User: The target is UPF0102 protein G4Y79_17175, from Chloroflexota.

Target sequence: MPSHTSQLGLYGEQAAVAHLREHGYTIHETNWHCRTGEIDIIAQQDDMLVFVEVKTRRTSGTALAAITPTKRDRIISAVYAYLDAQELDDAAWRIDAISVTIKPHEAPMIQHVEDALDW

Starting binder sequence: SKAETVRKIRRSLEHFAKYLAEVYGPEGIEAEVEIVKEEPNRLEIEAALQKNGGEIVYVTLEVDLRDSPASIKDSVRLFLNRTLKEARKM

In silico complex, binder last:
Amino acid sequence: MPSHTSQLGLYGEQAAVAHLREHGYTIHETNWHCRTGEIDIIAQQDDMLVFVEVKTRRTSGTALAAITPTKRDRIISAVYAYLDAQELDDAAWRIDAISVTIKPHEAPMIQHVEDALDW
Amino acid sequence: SKAETVRKIRRSLEHFAKYLAEVYGPEGIEAEVEIVKEEPNRLEIEAALQKNGGEIVYVTLEVDLRDSPASIKDSVRLFLNRTLKEARKM
């Protein structure tokens, strides 16, 4: 059976997708996996391909915490794999981070940081 | 700073080279991706791809370090895309 954390993650991802659609993004994929890693959301904003890492939390506190170097490398490797598999030779792309904070009896709080992963 | 930008480029190229080795190495493709020339305002970046000891294919990028970091980042990302294309074609 899914864990409580798994259910929280799903809700957070759905909130992030809703946020992106509200802001004019088109959603291409969610939960894309490859051998080198995974990508939570793959979206499009105009001519820009946008890969999104989603973090879901029950308490606000820190803004988008720094993603560990290991996690960053896996996200970037998955981006390379996606670009390669889709043969996207001329695509402009970036990696964004979305933090979703879930609070009792309130709408989720969304923090969206564009181009959140330095190189 | 220009020094910070160069460090970020170098890290990105190192990670990308590891990706190529992992994904294309089993196909007999050897890849070197590195800064081949470093001047005060200019970098030359080169990917050298070789399949089974055959002819080497080069992909190159010249970076003007006076450009904005965002513009430089986009140029490096396009270089990565082109390098993936060449590896795929081999």

Reply: All structures here, and every verdict on binding, are computed rather than measured.

User: What does K73R do to the binder?

Reply: It is predicted to boost binding. In helix 2, K73 forms salt bridges with target D115 and D118 and lies against W119. Arginine keeps the D115 and W119 contacts but hydrogen-bonds to the backbone of D118 instead. Its broad charged tip may suit this acidic and aromatic patch better, although neighboring contacts also shift. This becomes the working design.

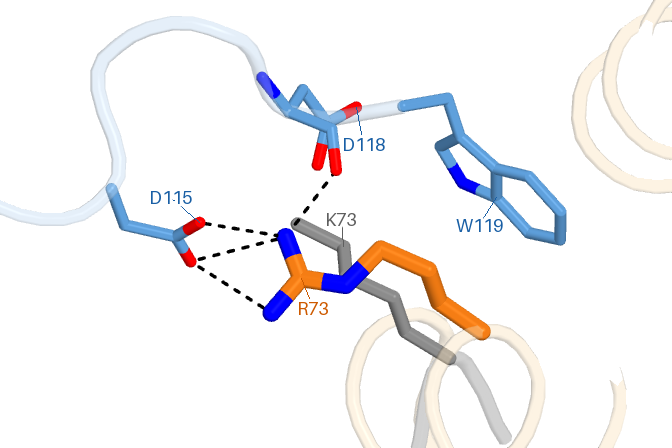
K73R is shown with the old side chain in gray, the new one in orange, and target D115, D118 and W119 in blue. The close-ups each come from a single predicted structure, whose polar contacts are dashed; the text counts only contacts that most of the models share.

User: What about S12Q/H15Y in helix 1?

Reply: Predicted affinity falls sharply. Q12 keeps serine's contact with target W119 and adds hydrogen bonds to its backbone and to Y80. Binder Y15 still meets target D73 and I76, but loses histidine's hydrogen bond to S77. The larger side chains may fit poorly despite their new bonds, though neither edit can be blamed alone. Both are dropped.

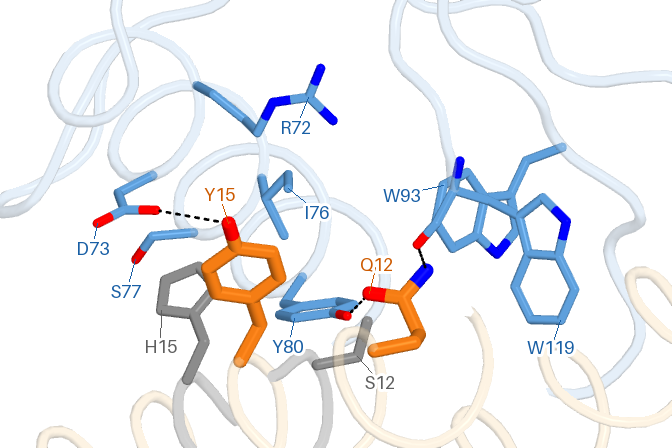
S12Q/H15Y is shown with target D73, I76, S77, Y80 and W119.

User: How does K8Q/Y19I fare?

Reply: This pair is expected to reduce affinity. In helix 1, Q8 stays against target W119 but gives up lysine's salt bridge with D118. Binder Y19 touches target T36, S77, Y80 and A81, whereas isoleucine reaches only S77 and Y80. The lost charge, the smaller surface or both could be responsible. The working design stays as it is.

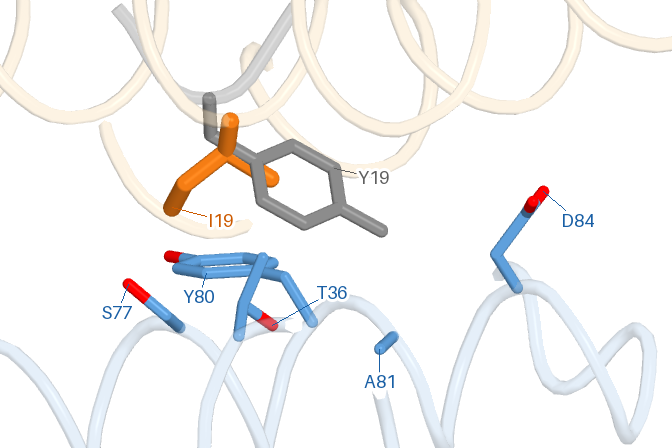
Y19I is shown among target T36, S77, Y80 and A81.

User: And S12L/R88A?

Reply: It is predicted to diminish binding greatly, so it is set aside. L12 touches target W119, as serine does. In helix 2, binder R88 forms salt bridges with target D84 and D89 and rests against E87, while alanine only grazes D84. Removing a positive charge from this acidic cluster seems the likelier cause, though the edits are not separated.

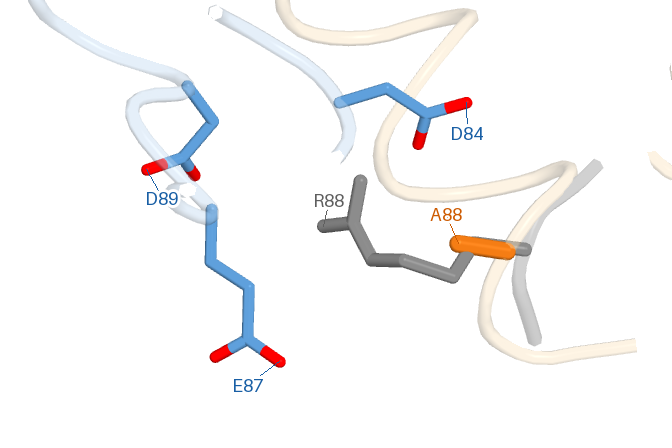
R88A is shown beside target D84, E87 and D89.

User: What happens with Y19W/R73Y?

Reply: Predicted affinity rises. W19 loses tyrosine's contact with target T36, but covers S77, Y80, A81 and D84 and hydrogen-bonds to the S77 backbone. The large indole ring plausibly suits this helical surface. Binder Y73 keeps target W119 while surrendering arginine's bonds to D115 and D118, and binder R77 gains a salt bridge to D115. This design alone cannot divide the credit, and both edits enter the working design.

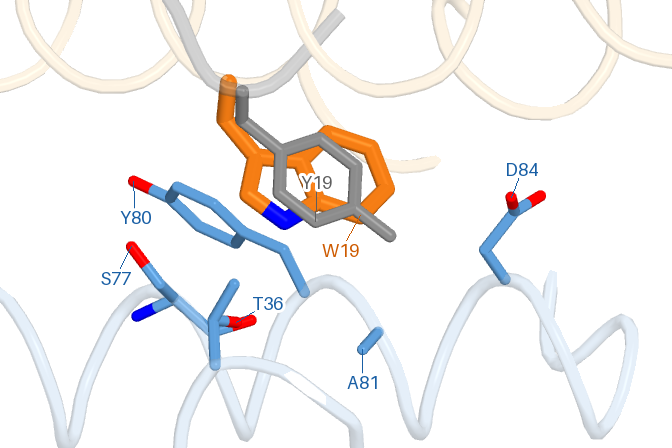
Y19W is shown with target T36, S77, Y80, A81 and D84.

User: What does H15D/Y73R give?

Reply: Binding is predicted to diminish. H15 lies against target D73 and I76, hydrogen-bonding to the D73 backbone and to S77. Aspartate trades these contacts for a salt bridge with target R72, and puts a negative charge near D73. Binder R73 regains its bridge to target D115, but repulsion and lost packing at position 15 may outweigh that. Neither edit is kept.

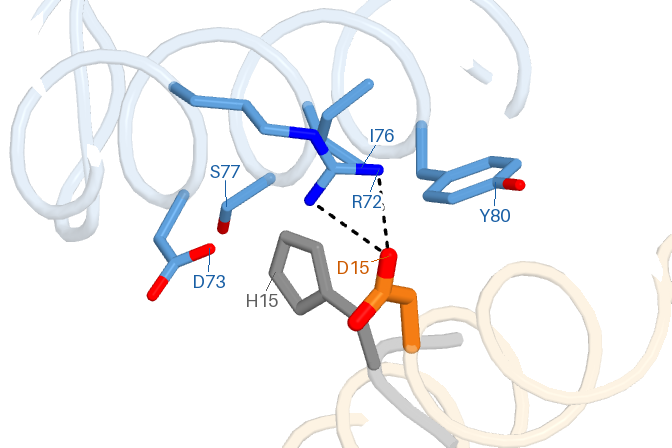
H15D is shown near target R72, D73, I76 and S77.

User: What about R77Q by itself?

Reply: Predicted affinity falls steeply, and the edit is rejected. In helix 2, R77 hydrogen-bonds to the backbone of target W93, lies against W93, R94 and W119, and forms salt bridges with D115 and D118. The glutamine design cannot be placed reliably on the target, so its contacts are unknown. A shorter, neutral side chain presumably cannot do all those jobs.

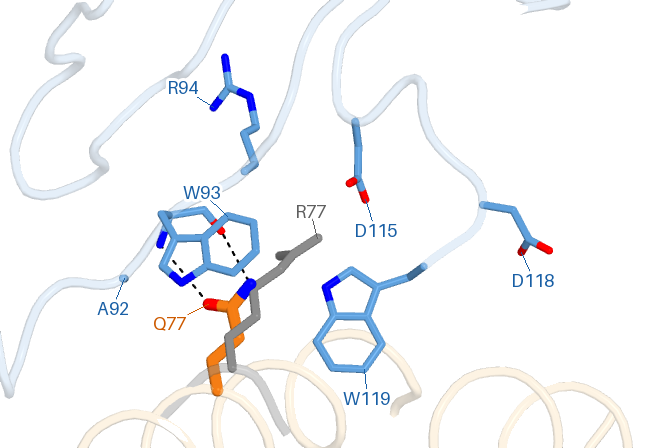
R77Q is shown with target W93, R94, D115, D118 and W119.

User: And in the combination R77Q/K85R?

Reply: That too is expected to reduce affinity greatly. Q77 holds on to target W93, including the backbone hydrogen bond, but loses R94, W119 and both salt bridges. Binder R85 simply touches target D89, as lysine does. Given the single edit's result, R77Q probably accounts for the loss. The working design is unchanged.

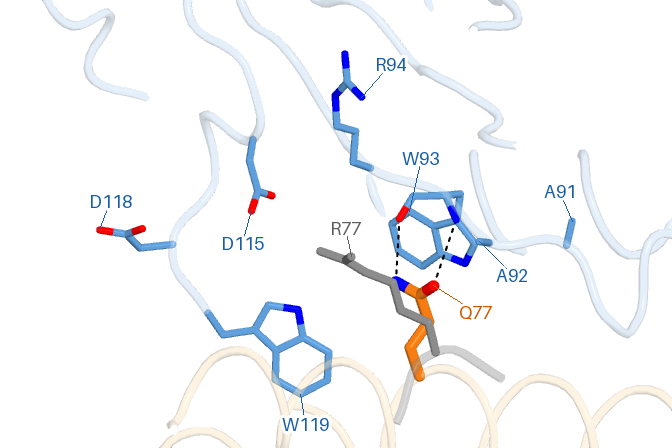
R77Q is shown beside target A91, W93, R94, D115 and D118.

User: How does R77K compare with the working design?

Reply: It is predicted to diminish binding, though less than glutamine does. Lysine keeps the hydrogen bond to the target W93 backbone and the contacts with W93 and W119, but misses R94 and both aspartates. This suggests that a long, positive side chain helps, and that arginine's reach and flat tip add something more. R77 stays.

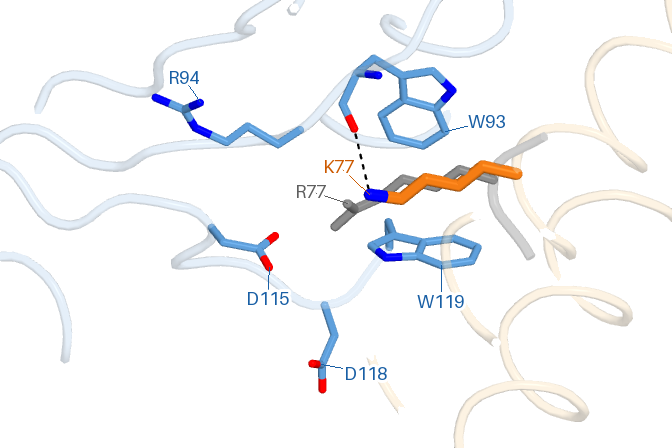
R77K is shown among target W93, R94, D115, D118 and W119.

User: What does N81Q do?

Reply: Predicted affinity falls. In helix 2, N81 touches target D89 and hydrogen-bonds to W93 and the A91 backbone. Glutamine keeps all this and also reaches target L83 and the L88 backbone. Elsewhere, binder W19 loses target D84, and binder R77 loses target R94. These mixed changes do not clearly explain the result. The working design keeps N81.

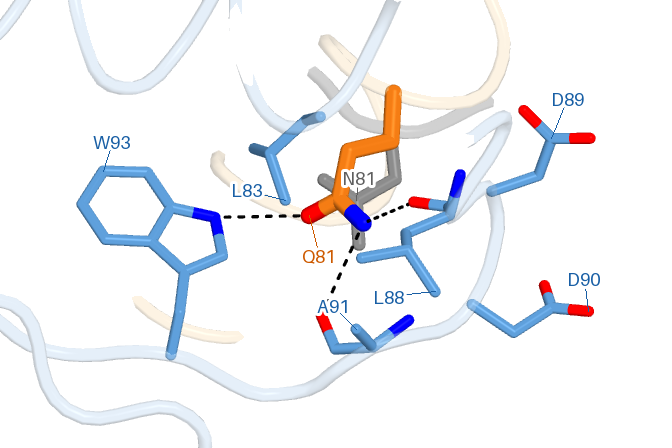
N81Q is shown with target L83, L88, D89, A91 and W93.

User: How about Y73R/K85R?

Reply: Predicted affinity holds about level. R73 adds bonds to target D115 and the D118 backbone while keeping W119, and binder R85 adds a salt bridge to target D89. Meanwhile, binder R77 loses its own bridge to D115, so some of the gain may be only an exchange of partners. The pair is not adopted.

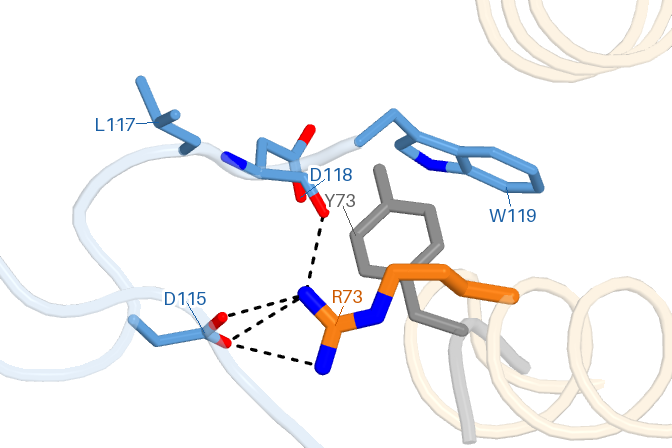
Y73R is shown beside target D115, D118 and W119.

User: What comes of H15D/R77Q?

Reply: The pair is predicted to diminish binding severely and is discarded. D15 forms a salt bridge with target R72 and still touches I76, but loses histidine's hydrogen bonds and sits near the like charge of D73. Binder Q77 keeps target W93 and W119 without either salt bridge. Both edits appear in earlier losses, and both may contribute here.

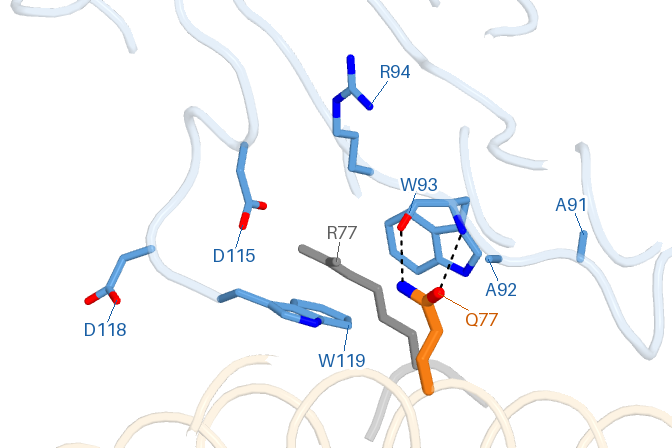
R77Q is shown near target W93, R94, D115, D118 and W119.

User: What is the effect of K8F/R88N?

Reply: Predicted affinity falls a long way. In the working design, K8 lies against target W119, and binder R88 bridges target D84 and D89. The edited binder has no dependable placement, so its contacts cannot be read. As with alanine, a neutral residue at position 88 may serve the acidic cluster poorly, but K8F could share the blame. Neither is carried forward.

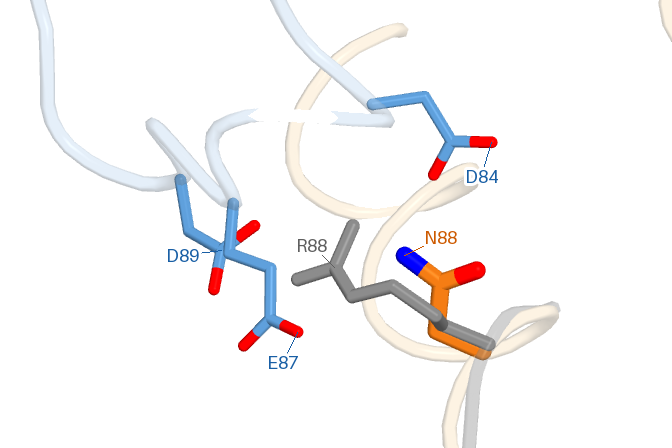
R88N is shown laid onto the working design's pose, beside target D84, E87 and D89.

User: And Y73R alone?

Reply: Binding is predicted to stay about the same, so the working design keeps Y73. Both side chains lie against target W119, and arginine again takes over target D115 from binder R77. Since this swap makes little difference with W19 present, the earlier Y19W/R73Y gain probably comes from the tryptophan. By similar reasoning, H15D looks responsible for the H15D/Y73R loss, and K85R looks neutral.

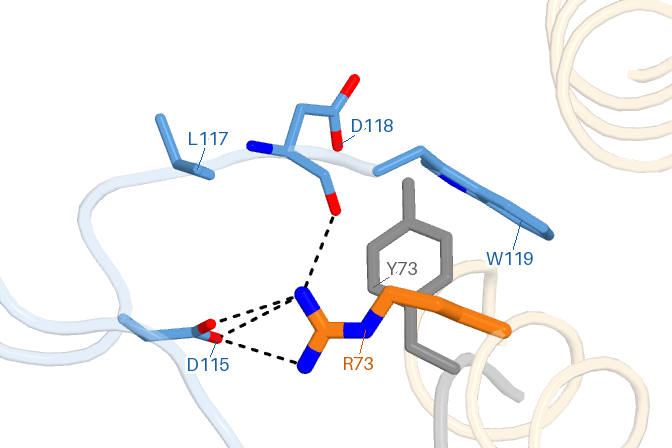
Y73R is shown with target D115, L117, D118 and W119.

User: How does W19N/N81Y turn out?

Reply: It is expected to reduce affinity drastically, and the working design stands. No trustworthy arrangement of the complex emerges, so only the old contacts offer clues. Asparagine is probably too small to replace binder W19 across target S77, Y80, A81 and D84. A bulky tyrosine may also disrupt the hydrogen bonds that binder N81 makes to target A91 and W93.

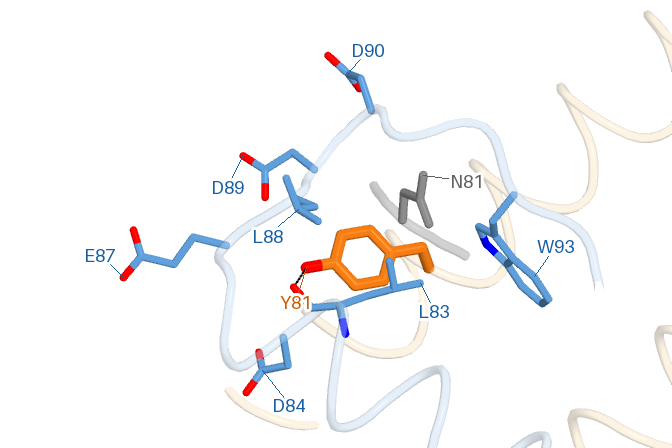
N81Y is shown among target L83, D84, L88, D89 and W93.

User: What about Y73R/N81Q?

Reply: This pair is expected to enhance affinity, and it becomes the working design. R73 keeps target W119 and adds bonds to D115 and the D118 backbone. Binder Q81 keeps asparagine's partners while reaching target L83 and the L88 backbone. Separately, Y73R is neutral and N81Q is unfavorable, so the benefit seems to depend on the combination. The contacts closely resemble those of the single edits and do not explain why.

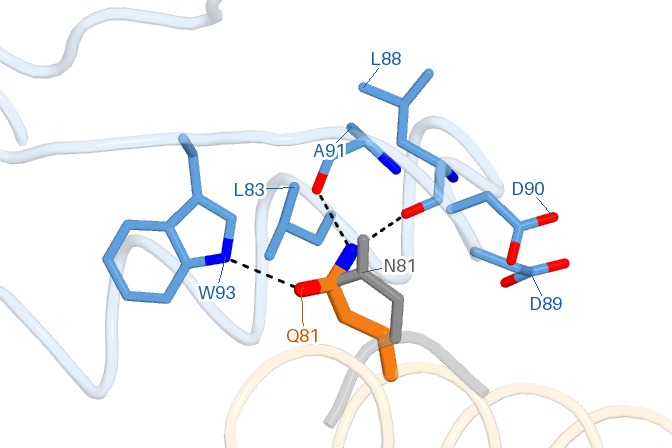
N81Q is shown beside target L83, L88, D89, A91 and W93.

User: What does P69Q/I72V do in helix 2?

Reply: Predicted affinity is essentially unchanged. P69 only brushes target W119, and glutamine makes similarly faint contact with D118 and W119. Binder V72 rests against target W119 just as isoleucine does. With so little altered at the interface, a level result seems reasonable. The edits are not kept.

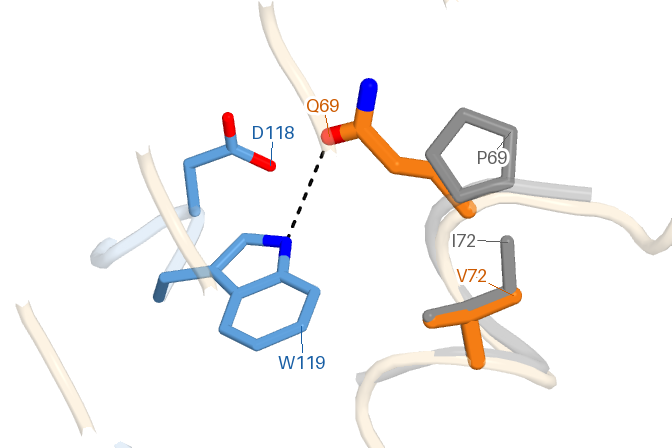
P69Q/I72V is shown with target D118 and W119.

User: And R82F/K85L?

Reply: It is predicted to diminish binding, so it is dropped. In helix 2, F82 skims target D89 as arginine does, and binder L85 retains lysine's contact with it. Nearby, binder R88 loses its salt bridge to target D89, and binder Q81 loses its bond to the target L88 backbone. Removing two positive charges may make this stretch a poorer match for the acidic loop.

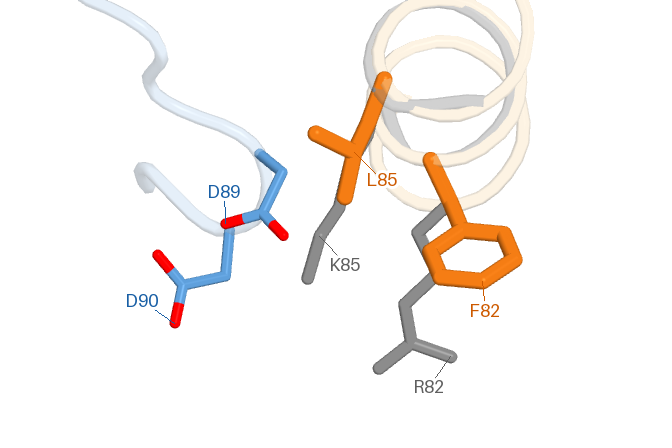
R82F/K85L is shown next to target D89 and D90.

User: Which design is best overall?

Reply: It is the working design carrying Y19W/K73R/N81Q relative to the start. Its predicted affinity is far higher than the starting binder's, and its interface is modelled with confidence.

Final binder sequence: SKAETVRKIRRSLEHFAKWLAEVYGPEGIEAEVEIVKEEPNRLEIEAALQKNGGEIVYVTLEVDLRDSPASIRDSVRLFLQRTLKEARKM

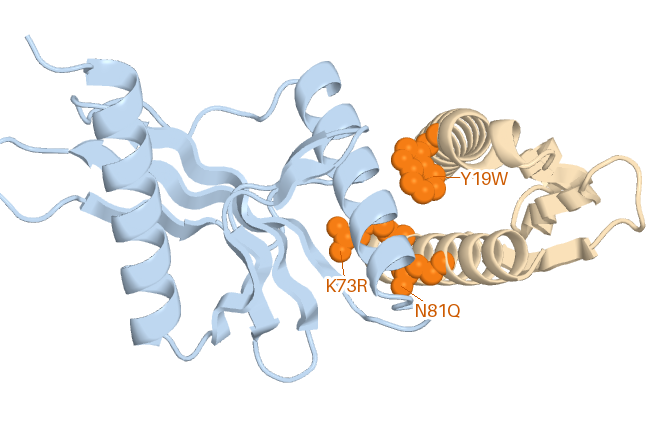
The whole final complex is shown with the target in pale blue, the binder in pale orange and the Y19W/K73R/N81Q side chains as orange spheres.

User: What does this target want from a binder?

Reply: The predictions favor two helices that cover target Y80 and W119 and bring positive charges to the surrounding aspartates. On binder helix 1, they favor a large aromatic at 19, preferably tryptophan, and histidine at 15 against target D73, I76 and S77. On helix 2, the clearest preference is arginine at 77, beside target W93. Arginine at 88 suits target D84 and D89, and glutamine at 81 helps when paired with arginine at 73, but not with tyrosine there.

They disfavor aspartate at 15 and lysine or, especially, glutamine at 77. On the less certain evidence of paired edits, they also argue against enlarging binder S12, shrinking position 19, or stripping positive charge from positions 8, 82, 85 and 88.